# Substitutions in an antibody Fv against a YfbU family protein

Target, a YfbU family protein from Enterobacterales: MQYGDLQKLNTQMLCDIVDNLNISSGYDTELIRTAVNMNQLWAIELAYPGHTDNTEIPEEVDFINNIMHLFHALKSAFSNFNEQEKRQITRMIPDFSERYDLEFCGFHPDTERNMTDISHLLVMLGYYSEGDLLKNSCTPAIGRHIQMLEVFMHSQDKQVKKEIIPPEIFCEIILAGRIDCALKNALNRKKEGVSVDKYSRPGRG

Starting Fv, numbered sequentially along each chain: VH: EVQLQESGPGLVKPSQSLSLTCTVTGYSITKDYIWNWLRQLPGNKLEWMGYINYKGRTNYNPSLKRRISITRDTSKNQFFLQLNSVTTEDTATYYCARLQGPATPDKDYWGQGTSVTVSS VL: DIQMTQTTSSLSASLGDRVTISCRASQDIGNYLNWYQQKPDGTVKLLIYYASSLYSGVPSRFSGSGSGTDYSLTISNLDQDDIATYFCQQDDLRGTTFGGGTKLEIK

Co-folded model of the target and the binder:
């Protein structure tokens, strides 16, 4: 369901009135204003159930969840590596940096606006902290994250215990995140349209 | 470290209101996330009751919506459960928790639980 | 509304054994499935999140598996400290539901 331009204006004016009169209404005007302006009404249904009908949660939400899960898994794996395994990582990636390689870099606000919009709404809903999710990647990041997930999911298909990431797979995932998606597509001739739904879970609506 | 502690009366009479406090230390309830109340009924029945998020927005289990209120005192870093018109079916162990949802990579924190009996 | 079913309500095993606890959802839940441990004193701890991911500080002898509607928790090399009730929990952004629990006892 989408709001028309007049409905958006009315919503903005009501939010301005509530804010300027300091009304304790129980409604989060920042969330409502943001969701309406960005045509992301699913966030309103999550916040206030029963006000909209059959609002689907975007597949991008599942993509974000999978990315955040991946970075948590990478951090956990690295914290459990012994000294020999850490030396293996340094040999494979001599400039490896926990600060740059194990931290989610966010999305590019100019070219990936839909992802940054959804990220803002997830934080406002309380599902993520601002510091963890709202970051400027400075360059397009969707392709890099898809490539990291692709390596991760392929490695899980080959393993008996899917939660364990051995050092060589760890490094493959990190290196996949360092390759520009456009450059990789040119080199590998992957011409298939890639969308985030390939990495989404069923049942998202 | 983040800790949650439930407190309140262990015995409540039918038709009265049940009021519980969750005291949070090591993390501000106004910084982010959602702050939950849950209960365990007899027979291992674990039930989510509702939450209050870091901005004060609440969401309730529809089965309890008419009787439940979750509020907070941000100056004391506490959030509260009120369940009205209780019956013996509300006898349970009550927990407060910051739950890790599907979208949250962070740690899950539960209180120790507080037993509440509803009887005359 | 999503129903979570743990058909086994109690389970007995010996120290050192390997046990598997099953959980079934009434519909596909897309790996938004957690496993919790509740000790006899009432303490609740997260063990597994996102179907198979080990929560921080949880021993590696715990593992989660499954997808779609069918999920399981496996405990290897059972220890006396594993006497507890185990709950599966579905948690998507819309709400959360728990299974009925499986009580594990050590002979």
């Amino acid at each position: 369901m989408q709001y028309g331009d007049l409905q958006k204006l009315n919503t903005q004016m009501l939010c301005d009135i509530v804010d300027n009169l300091n009304i304790s209404s129980g409604y989060d005007t920042e969330l409502i204003r943001t969701a309406v302006n960005m045509n992301q009404l699913w966030a309103i249904e999550l916040a206030y159930p029963g006000h909209t009908d059959n609002t689907e949660i975007p597949e991008e939400v599942d993509f974000i969840n999978n990315i955040m899960h991946l970075f948590h898994a990478l951090k956990s794996a690295f914290s459990n590596f012994n000294e020999q395994e850490k030396r293996q990582i340094t040999r494979m990636i001599p400039d490896f940096s926990e600060r740059y390689d194990l931290e989610f870099c966010g999305f590019h606000p100019d070219t990936e606006r839909n992802m940054t919009d959804i990220s803002h709404l997830l934080v406002m809903l309380g599902y993520y902290s601002e510091g963890d999710l709202l970051k400027n990647s400075c360059t397009p990041a969707i392709g890099r994250h898809i490539q990291m997930l692709e390596v991760f999911m392929h490695s899980q298909d080959k393993q008996v215990k899917k939660e364990i990431i051995p050092p060589e797979i760890f490094c493959e995932i990190i290196l996949a995140g360092r390759i520009d998606c456009a450059l990789k597509n040119a080199l590998n001739r992957k011409k298939e349209g890639v969308s985030v739904d390939k990495y989404s879970r069923p049942g998202r609506g | 470290e983040v800790q949650l502690q439930e407190s309140g009366p262990g015995l409540v009479k039918p038709s009265q209101s049940l009021s519980l406090t969750c005291t949070v230390t090591g993390y501000s309830i106004t910084k982010d996330y959602i702050w939950n109340w849950l209960r365990q009924l007899p027979g291992n029945k674990l039930e989510w009751m509702g939450y209050i998020n870091y901005k004060g927005r609440t969401n309730y289990n529809p089965s309890l919506k008419r009787r439940i209120s979750i509020t907070r005192d941000t100056s004391k870093n506490q959030f509260f459960l009120q369940l009205n018109s209780v019956t013996t079916e509300d006898t349970a162990t009550y927990y407060c928790a910051r739950l890790q949802g599907p979208a949250t990579p962070d740690k899950d924190y539960w209180g120790q639980g507080t037993s509440v009996t509803v009887s005359s | 509304d999503i129903q979570m079913t743990q058909t086994t309500s109690s389970l007995s095993a010996s120290l050192g054994d390997r046990v598997t606890i099953s959980c079934r959802a009434s519909q596909d839940i897309g790996n938004y499935l957690n496993w919790y441990q509740q000790k006899p004193d009432g303490t609740v701890k997260l063990l597994i999140y996102y179907a198979s991911s080990l929560y921080s500080g949880v021993p590696s002898r715990f593992s989660g598996s499954g997808s779609g509607t069918d999920y399981s928790l496996t405990i290897s090399n059972l220890d006396q400290d594993d006497i507890a009730t185990y709950f599966c929990q579905q948690d998507d952004l819309r709400g959360t539901t728990f299974g009925g629990g499986t009580k594990l006892e050590i002979k």

All structures and outcomes here were computed, and none has been confirmed by experiment.

## Step 1: VL Tyr49→Asn and VL Tyr50→Thr

VL Tyr49, a framework residue, lay against target His69 and His72 and hydrogen-bonded to the latter. VL Tyr50, in CDR-L2, touched target His69 and hydrogen-bonded to Asn66.

Predicted affinity was lower than for the starting design, which was kept. Both replacements merely grazed His69, probably being too short to cover this helical surface as the rings had.

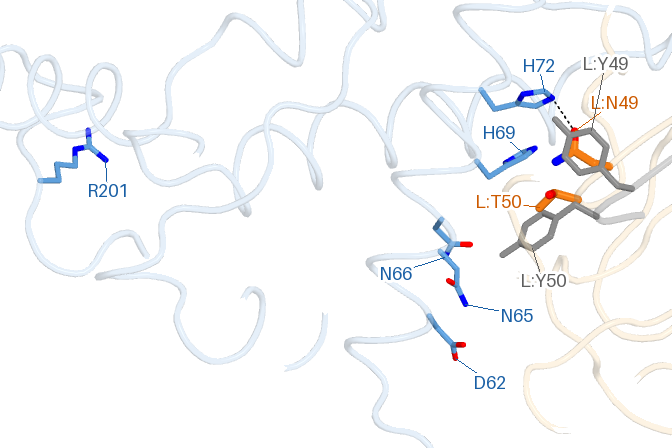
VL Tyr49→Asn and Tyr50→Thr near target Asn66, His69 and His72, with old side chains gray, new ones orange and target residues blue. Here and below, any dashes link polar atoms that lie close in one sampled model; some don't hold up in repeat predictions, and the text doesn't count them.

## Step 2: VH Thr104→Leu and VL Tyr32→Asp

VH Thr104, in CDR-H3, brushed target Tyr128. VL Tyr32, in CDR-L1, rested on target Asn65 and hydrogen-bonded to it and Asp62.

Predicted binding was reduced, and the pair was dropped. Leu104 made fuller contact with Tyr128, while Asp32 formed salt bridges with target Arg201 and Arg204. These gains apparently did not repay the loss of the tyrosine's interactions.

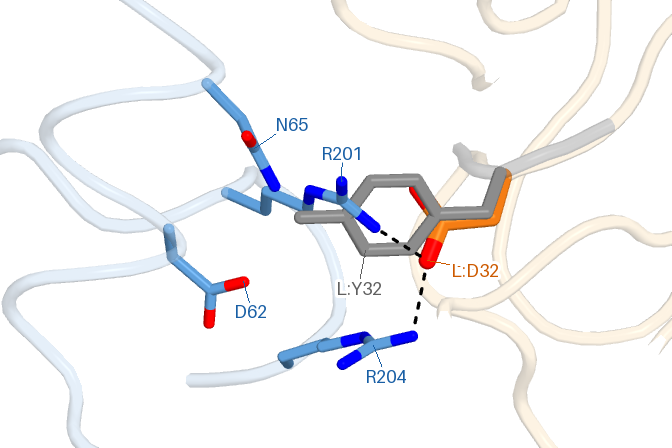
VL Tyr32→Asp with target Asp62, Asn65, Arg201 and Arg204.

## Step 3: VH Lys55→Gly and VH Arg57→Asp

In CDR-H2, VH Lys55 formed salt bridges with target Asp28 and Glu30. VH Arg57 lay along target Ala47 and Tyr48 and hydrogen-bonded to the backbone of Ala47 and Leu125.

Predicted affinity decreased sharply, so the starting design stayed. The complex could not be modelled reliably. Removing positive charges and adding a negative one near an acidic patch is a plausible cause.

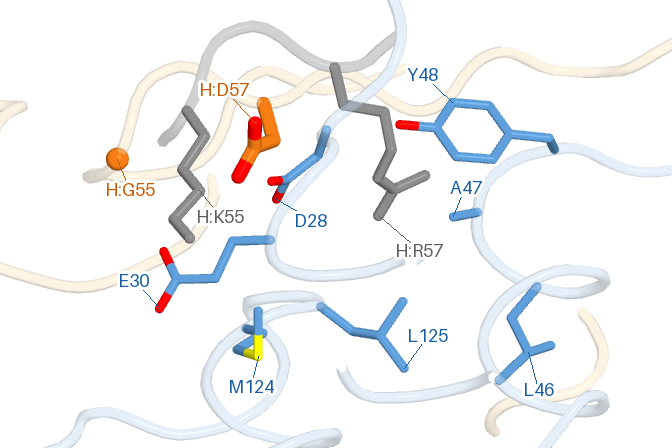
VH Lys55→Gly and Arg57→Asp near target Asp28, Glu30, Ala47 and Leu125.

## Step 4: VH Thr104→Ile and VL Arg94→Asn

VH Thr104 had only a glancing contact with target Tyr128. VL Arg94, in CDR-L3, leaned on target Leu46 and Ile57 and hydrogen-bonded to the Thr55 backbone.

This pair was discarded because predicted affinity was much lower. No dependable binding arrangement emerged. Asparagine may lack the reach of arginine, though the isoleucine could also have contributed.

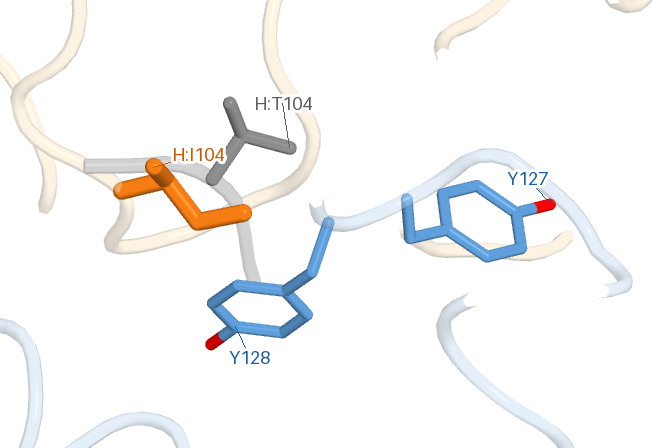
VH Thr104→Ile beside target Tyr127 and Tyr128.

## Step 5: VH Tyr54→Arg and VL Ser53→Tyr

VH Tyr54, in CDR-H2, covered target Met124 and Gly126 and hydrogen-bonded to the Val123 backbone. VL Ser53, in CDR-L2, hydrogen-bonded to target His69.

Predicted binding was greatly reduced, leaving the starting design in place. Arg54 paired with target Glu130, and Tyr53 settled against His69 without the hydrogen bond. VH Lys55 also lost its salt bridge to target Asp28. The new charge pair was probably a poor exchange for a well-seated ring.

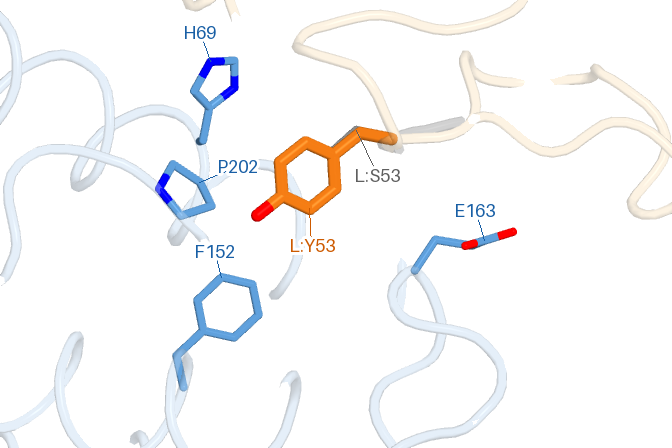
VL Ser53→Tyr with target His69, Phe152 and Glu163.

## Step 6: VL Asn31→Arg and VL Tyr32→Phe

VL Asn31, in CDR-L1, had no lasting target contact, whereas its neighbour Tyr32 hydrogen-bonded to target Asp62 and Asn65.

Predicted affinity decreased steeply, and neither substitution was kept. Phe32 still touched Asn65 but lacked the hydrogen bonds, Arg31 found no steady partner, and the bridge from VH Lys55 to target Asp28 disappeared. Together with step 2, this suggests that the tyrosine hydroxyl matters.

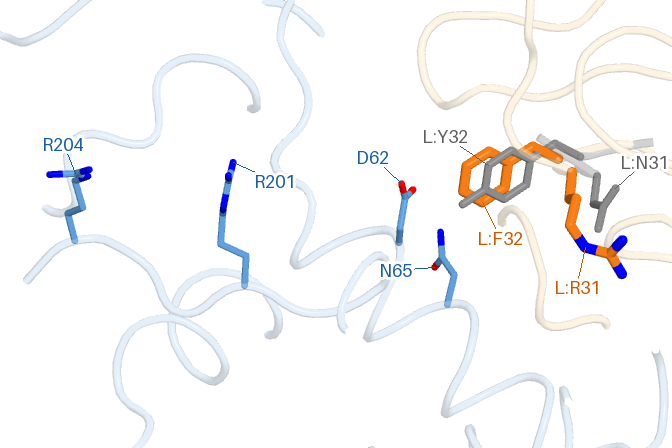
VL Asn31→Arg and Tyr32→Phe near target Asp62, Asn65, Arg201 and Arg204.

## Step 7: VH Tyr54→Val and VL Tyr50→Thr

VH Tyr54 engaged target Val123, Met124 and Gly126, while VL Tyr50 engaged target Asn66 and His69.

With predicted affinity far lower, the starting design again remained. The model could not place the Fv with confidence. Small branched side chains probably could not fill the space left by the rings, although their separate costs are unknown.

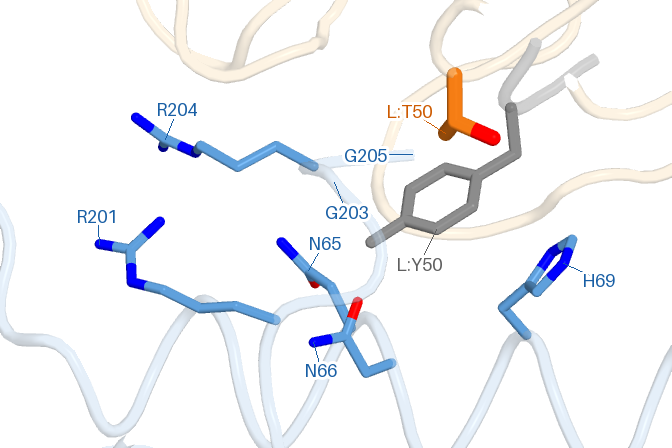
VL Tyr50→Thr near target Asn65, Asn66 and His69.

## Step 8: VH Ile34→Leu and VH Pro102→Leu

VH Ile34, in CDR-H1, sat against target Gly126 and Tyr127. VH Pro102, in CDR-H3, skimmed target Asn65.

Predicted binding was improved, making this the best design so far. Leu34 kept the same partners and Leu102 had no consistent contact, so the contacts do not explain the gain. A subtly better fit or a freer CDR-H3 loop is possible.

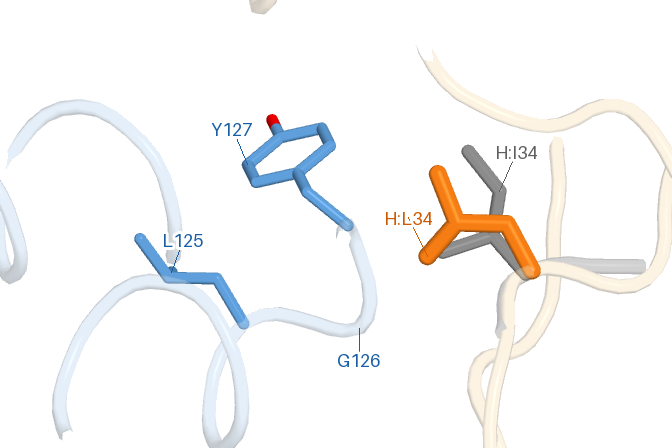
VH Ile34→Leu beside target Leu125, Gly126 and Tyr127.

## Step 9: VH Asn53→Ser and VH Lys55→Arg

In the step 8 design, VH Asn53 of CDR-H2 hydrogen-bonded to the backbone of target Leu125. VH Lys55 lay against target Asp28 and formed salt bridges with it and Glu30.

Predicted affinity increased, and both substitutions were carried forward. Ser53 gave up the hydrogen bond, but Arg55 preserved the salt bridges and also reached target Met124. VH Asn59 gained contact with target Pro49. Arginine's broad charged tip may suit this patch, though its effect was not separated from the serine's.

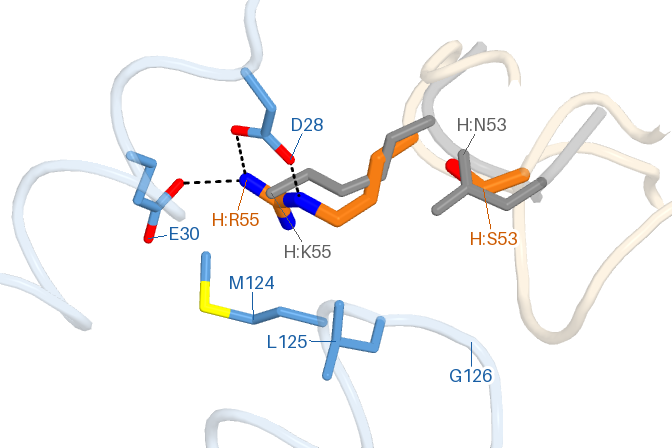
VH Asn53→Ser and Lys55→Arg with target Asp28, Glu30, Met124 and Leu125.

## Step 10: VH Asp32→Gly and VL Asp91→Asn

VH Asp32, in CDR-H1, touched target Ser129 and hydrogen-bonded to the Glu130 backbone. VL Asp91, in CDR-L3, had no regular partner on the target.

Predicted binding was essentially unchanged, so the step 9 design was retained. Neither new residue held a contact, and VH Thr104 drew away from target Tyr128. A new hydrogen bond from VH Tyr33 to target Ser129 may have compensated.

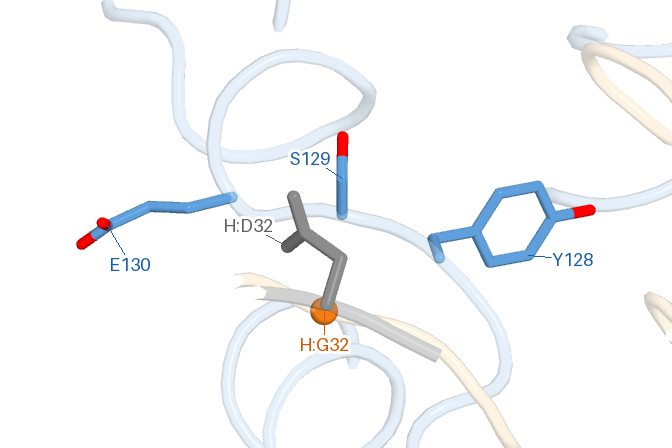
VH Asp32→Gly near target Tyr128, Ser129 and Glu130.

## Step 11: VH Pro105→Ser and VL Tyr50→Phe

VH Pro105, in CDR-H3, rested on target His72. VL Tyr50 lay against target His69 and hydrogen-bonded to Asn66.

Predicted affinity held about level, and the pair was not adopted. Phe50 kept only the His69 contact. Ser105 and VL Tyr49 lost touch with His72, but VH Thr104 met it instead, and VH Leu102 reached target Tyr127. Given the threonine variants, the ring at VL 50 seems more important than its hydroxyl.

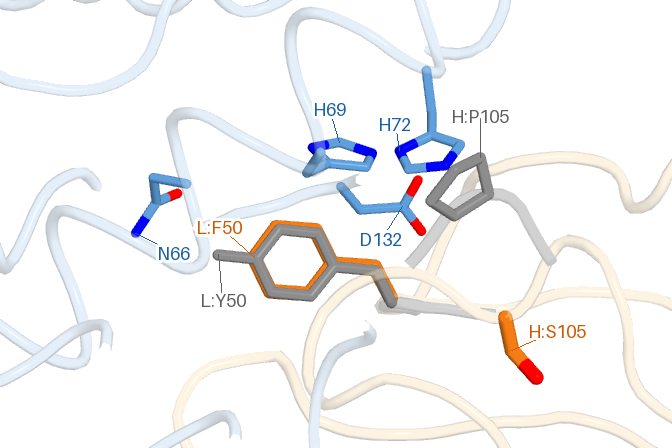
VH Pro105→Ser and VL Tyr50→Phe with target Asn66, His69 and His72.

## Step 12: VH Leu34→Met and VL Arg94→Glu

VH Leu34 contacted target Gly126 and Tyr127. VL Arg94 touched target Ile57 and hydrogen-bonded to the Thr55 backbone.

Predicted affinity was lower than for the best design so far, which stood. Met34 kept the leucine's partners, while Glu94 touched target Leu46 instead of Ile57 and Thr55. Glutamate's side chain cannot donate a hydrogen bond to a backbone carbonyl, which may explain the decline.

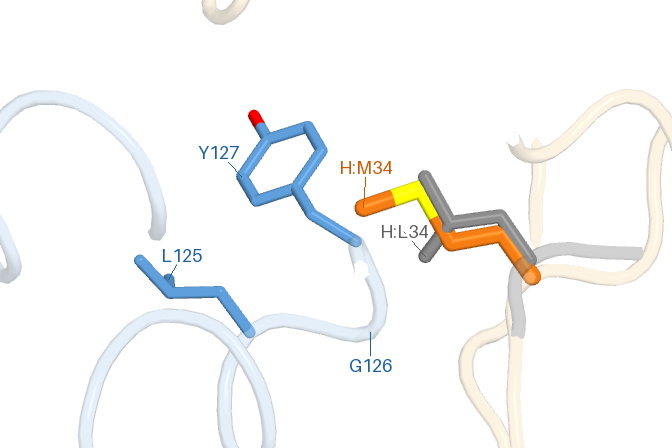
VH Leu34→Met beside target Leu125, Gly126 and Tyr127.

## Step 13: VH Leu34→Pro and VH Thr58→Ile

VH Leu34 sat against target Gly126 and Tyr127, and VH Thr58, in CDR-H2, only grazed target Ala47.

Predicted binding was markedly reduced, and both substitutions were set aside. Pro34 kept Gly126 but lost Tyr127, Ile58 remained marginal, and VH Asn59 left target Pro49. Proline may have distorted the binder's backbone as well as shortening its reach.

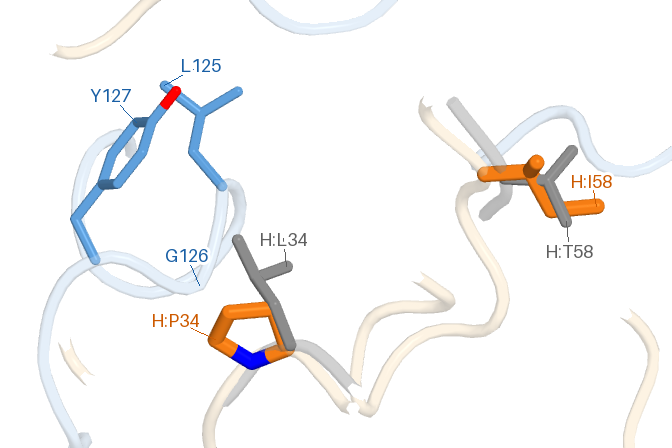
VH Leu34→Pro and Thr58→Ile, shown with target Leu125, Gly126 and Tyr127.

## Step 14: VH Gly101→Pro and VH Asp106→Tyr

In CDR-H3, VH Gly101 lightly touched target Tyr127, and VH Asp106 had no persistent contact.

Predicted affinity stayed roughly the same, so the pair was not kept. Pro101 pressed against Tyr127 and Tyr106 against target His72. The contacts alone do not explain why this added coverage brought no benefit.

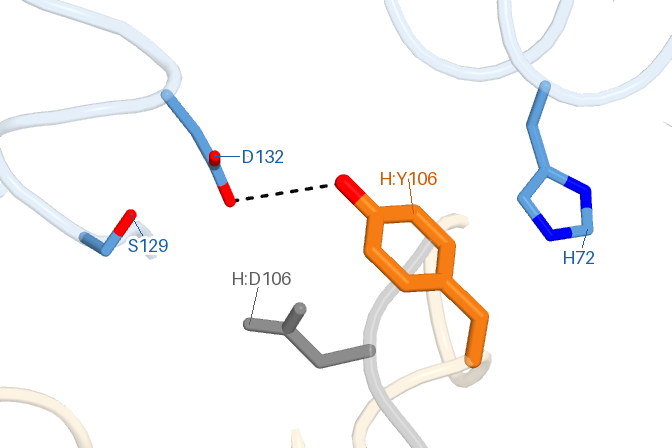
VH Asp106→Tyr near target His72, Ser129 and Asp132.

## The resulting design

The best overall was the step 9 design, carrying VH Ile34→Leu, Asn53→Ser, Lys55→Arg and Pro102→Leu. Its predicted affinity was much higher than at the start, and its interface was modelled with confidence.

Final sequence: VH: EVQLQESGPGLVKPSQSLSLTCTVTGYSITKDYLWNWLRQLPGNKLEWMGYISYRGRTNYNPSLKRRISITRDTSKNQFFLQLNSVTTEDTATYYCARLQGLATPDKDYWGQGTSVTVSS VL: DIQMTQTTSSLSASLGDRVTISCRASQDIGNYLNWYQQKPDGTVKLLIYYASSLYSGVPSRFSGSGSGTDYSLTISNLDQDDIATYFCQQDDLRGTTFGGGTKLEIK

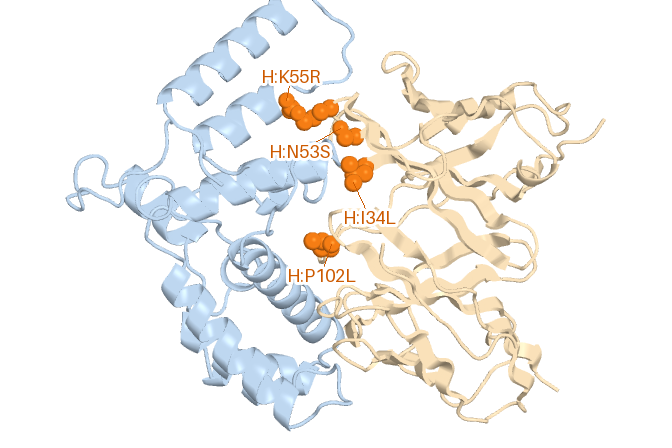
The final complex, with the target pale blue, the binder pale orange and side chains that differ from the start as orange spheres.

## What this target wants from a binder

Because substitutions came in pairs, preferences at single positions are inferences. The predictions favor a positive side chain at VH 55, arginine in the best design, facing target Asp28 and Glu30. They also favor arginines at VH 57 and VL 94, long enough to lie along the target and hydrogen-bond to its backbone.

Across target Val123 to Tyr127, they favor tyrosine at VH 54 and an aliphatic residue such as leucine at VH 34. The helical face from target Asp62 to His72 appears to suit tyrosine at VL 32, hydroxyl included, and aromatic rings at VL 49 and 50. VL Leu93, never varied, also supported the interface at target Leu46, Ile57 and Tyr127.

The predictions argue against shrinking those aromatics, trading them for new salt bridges, putting acidic residues at VH 57 or VL 94, and placing proline at VH 34. Added contacts in CDR-H3 did not by themselves signal higher predicted affinity.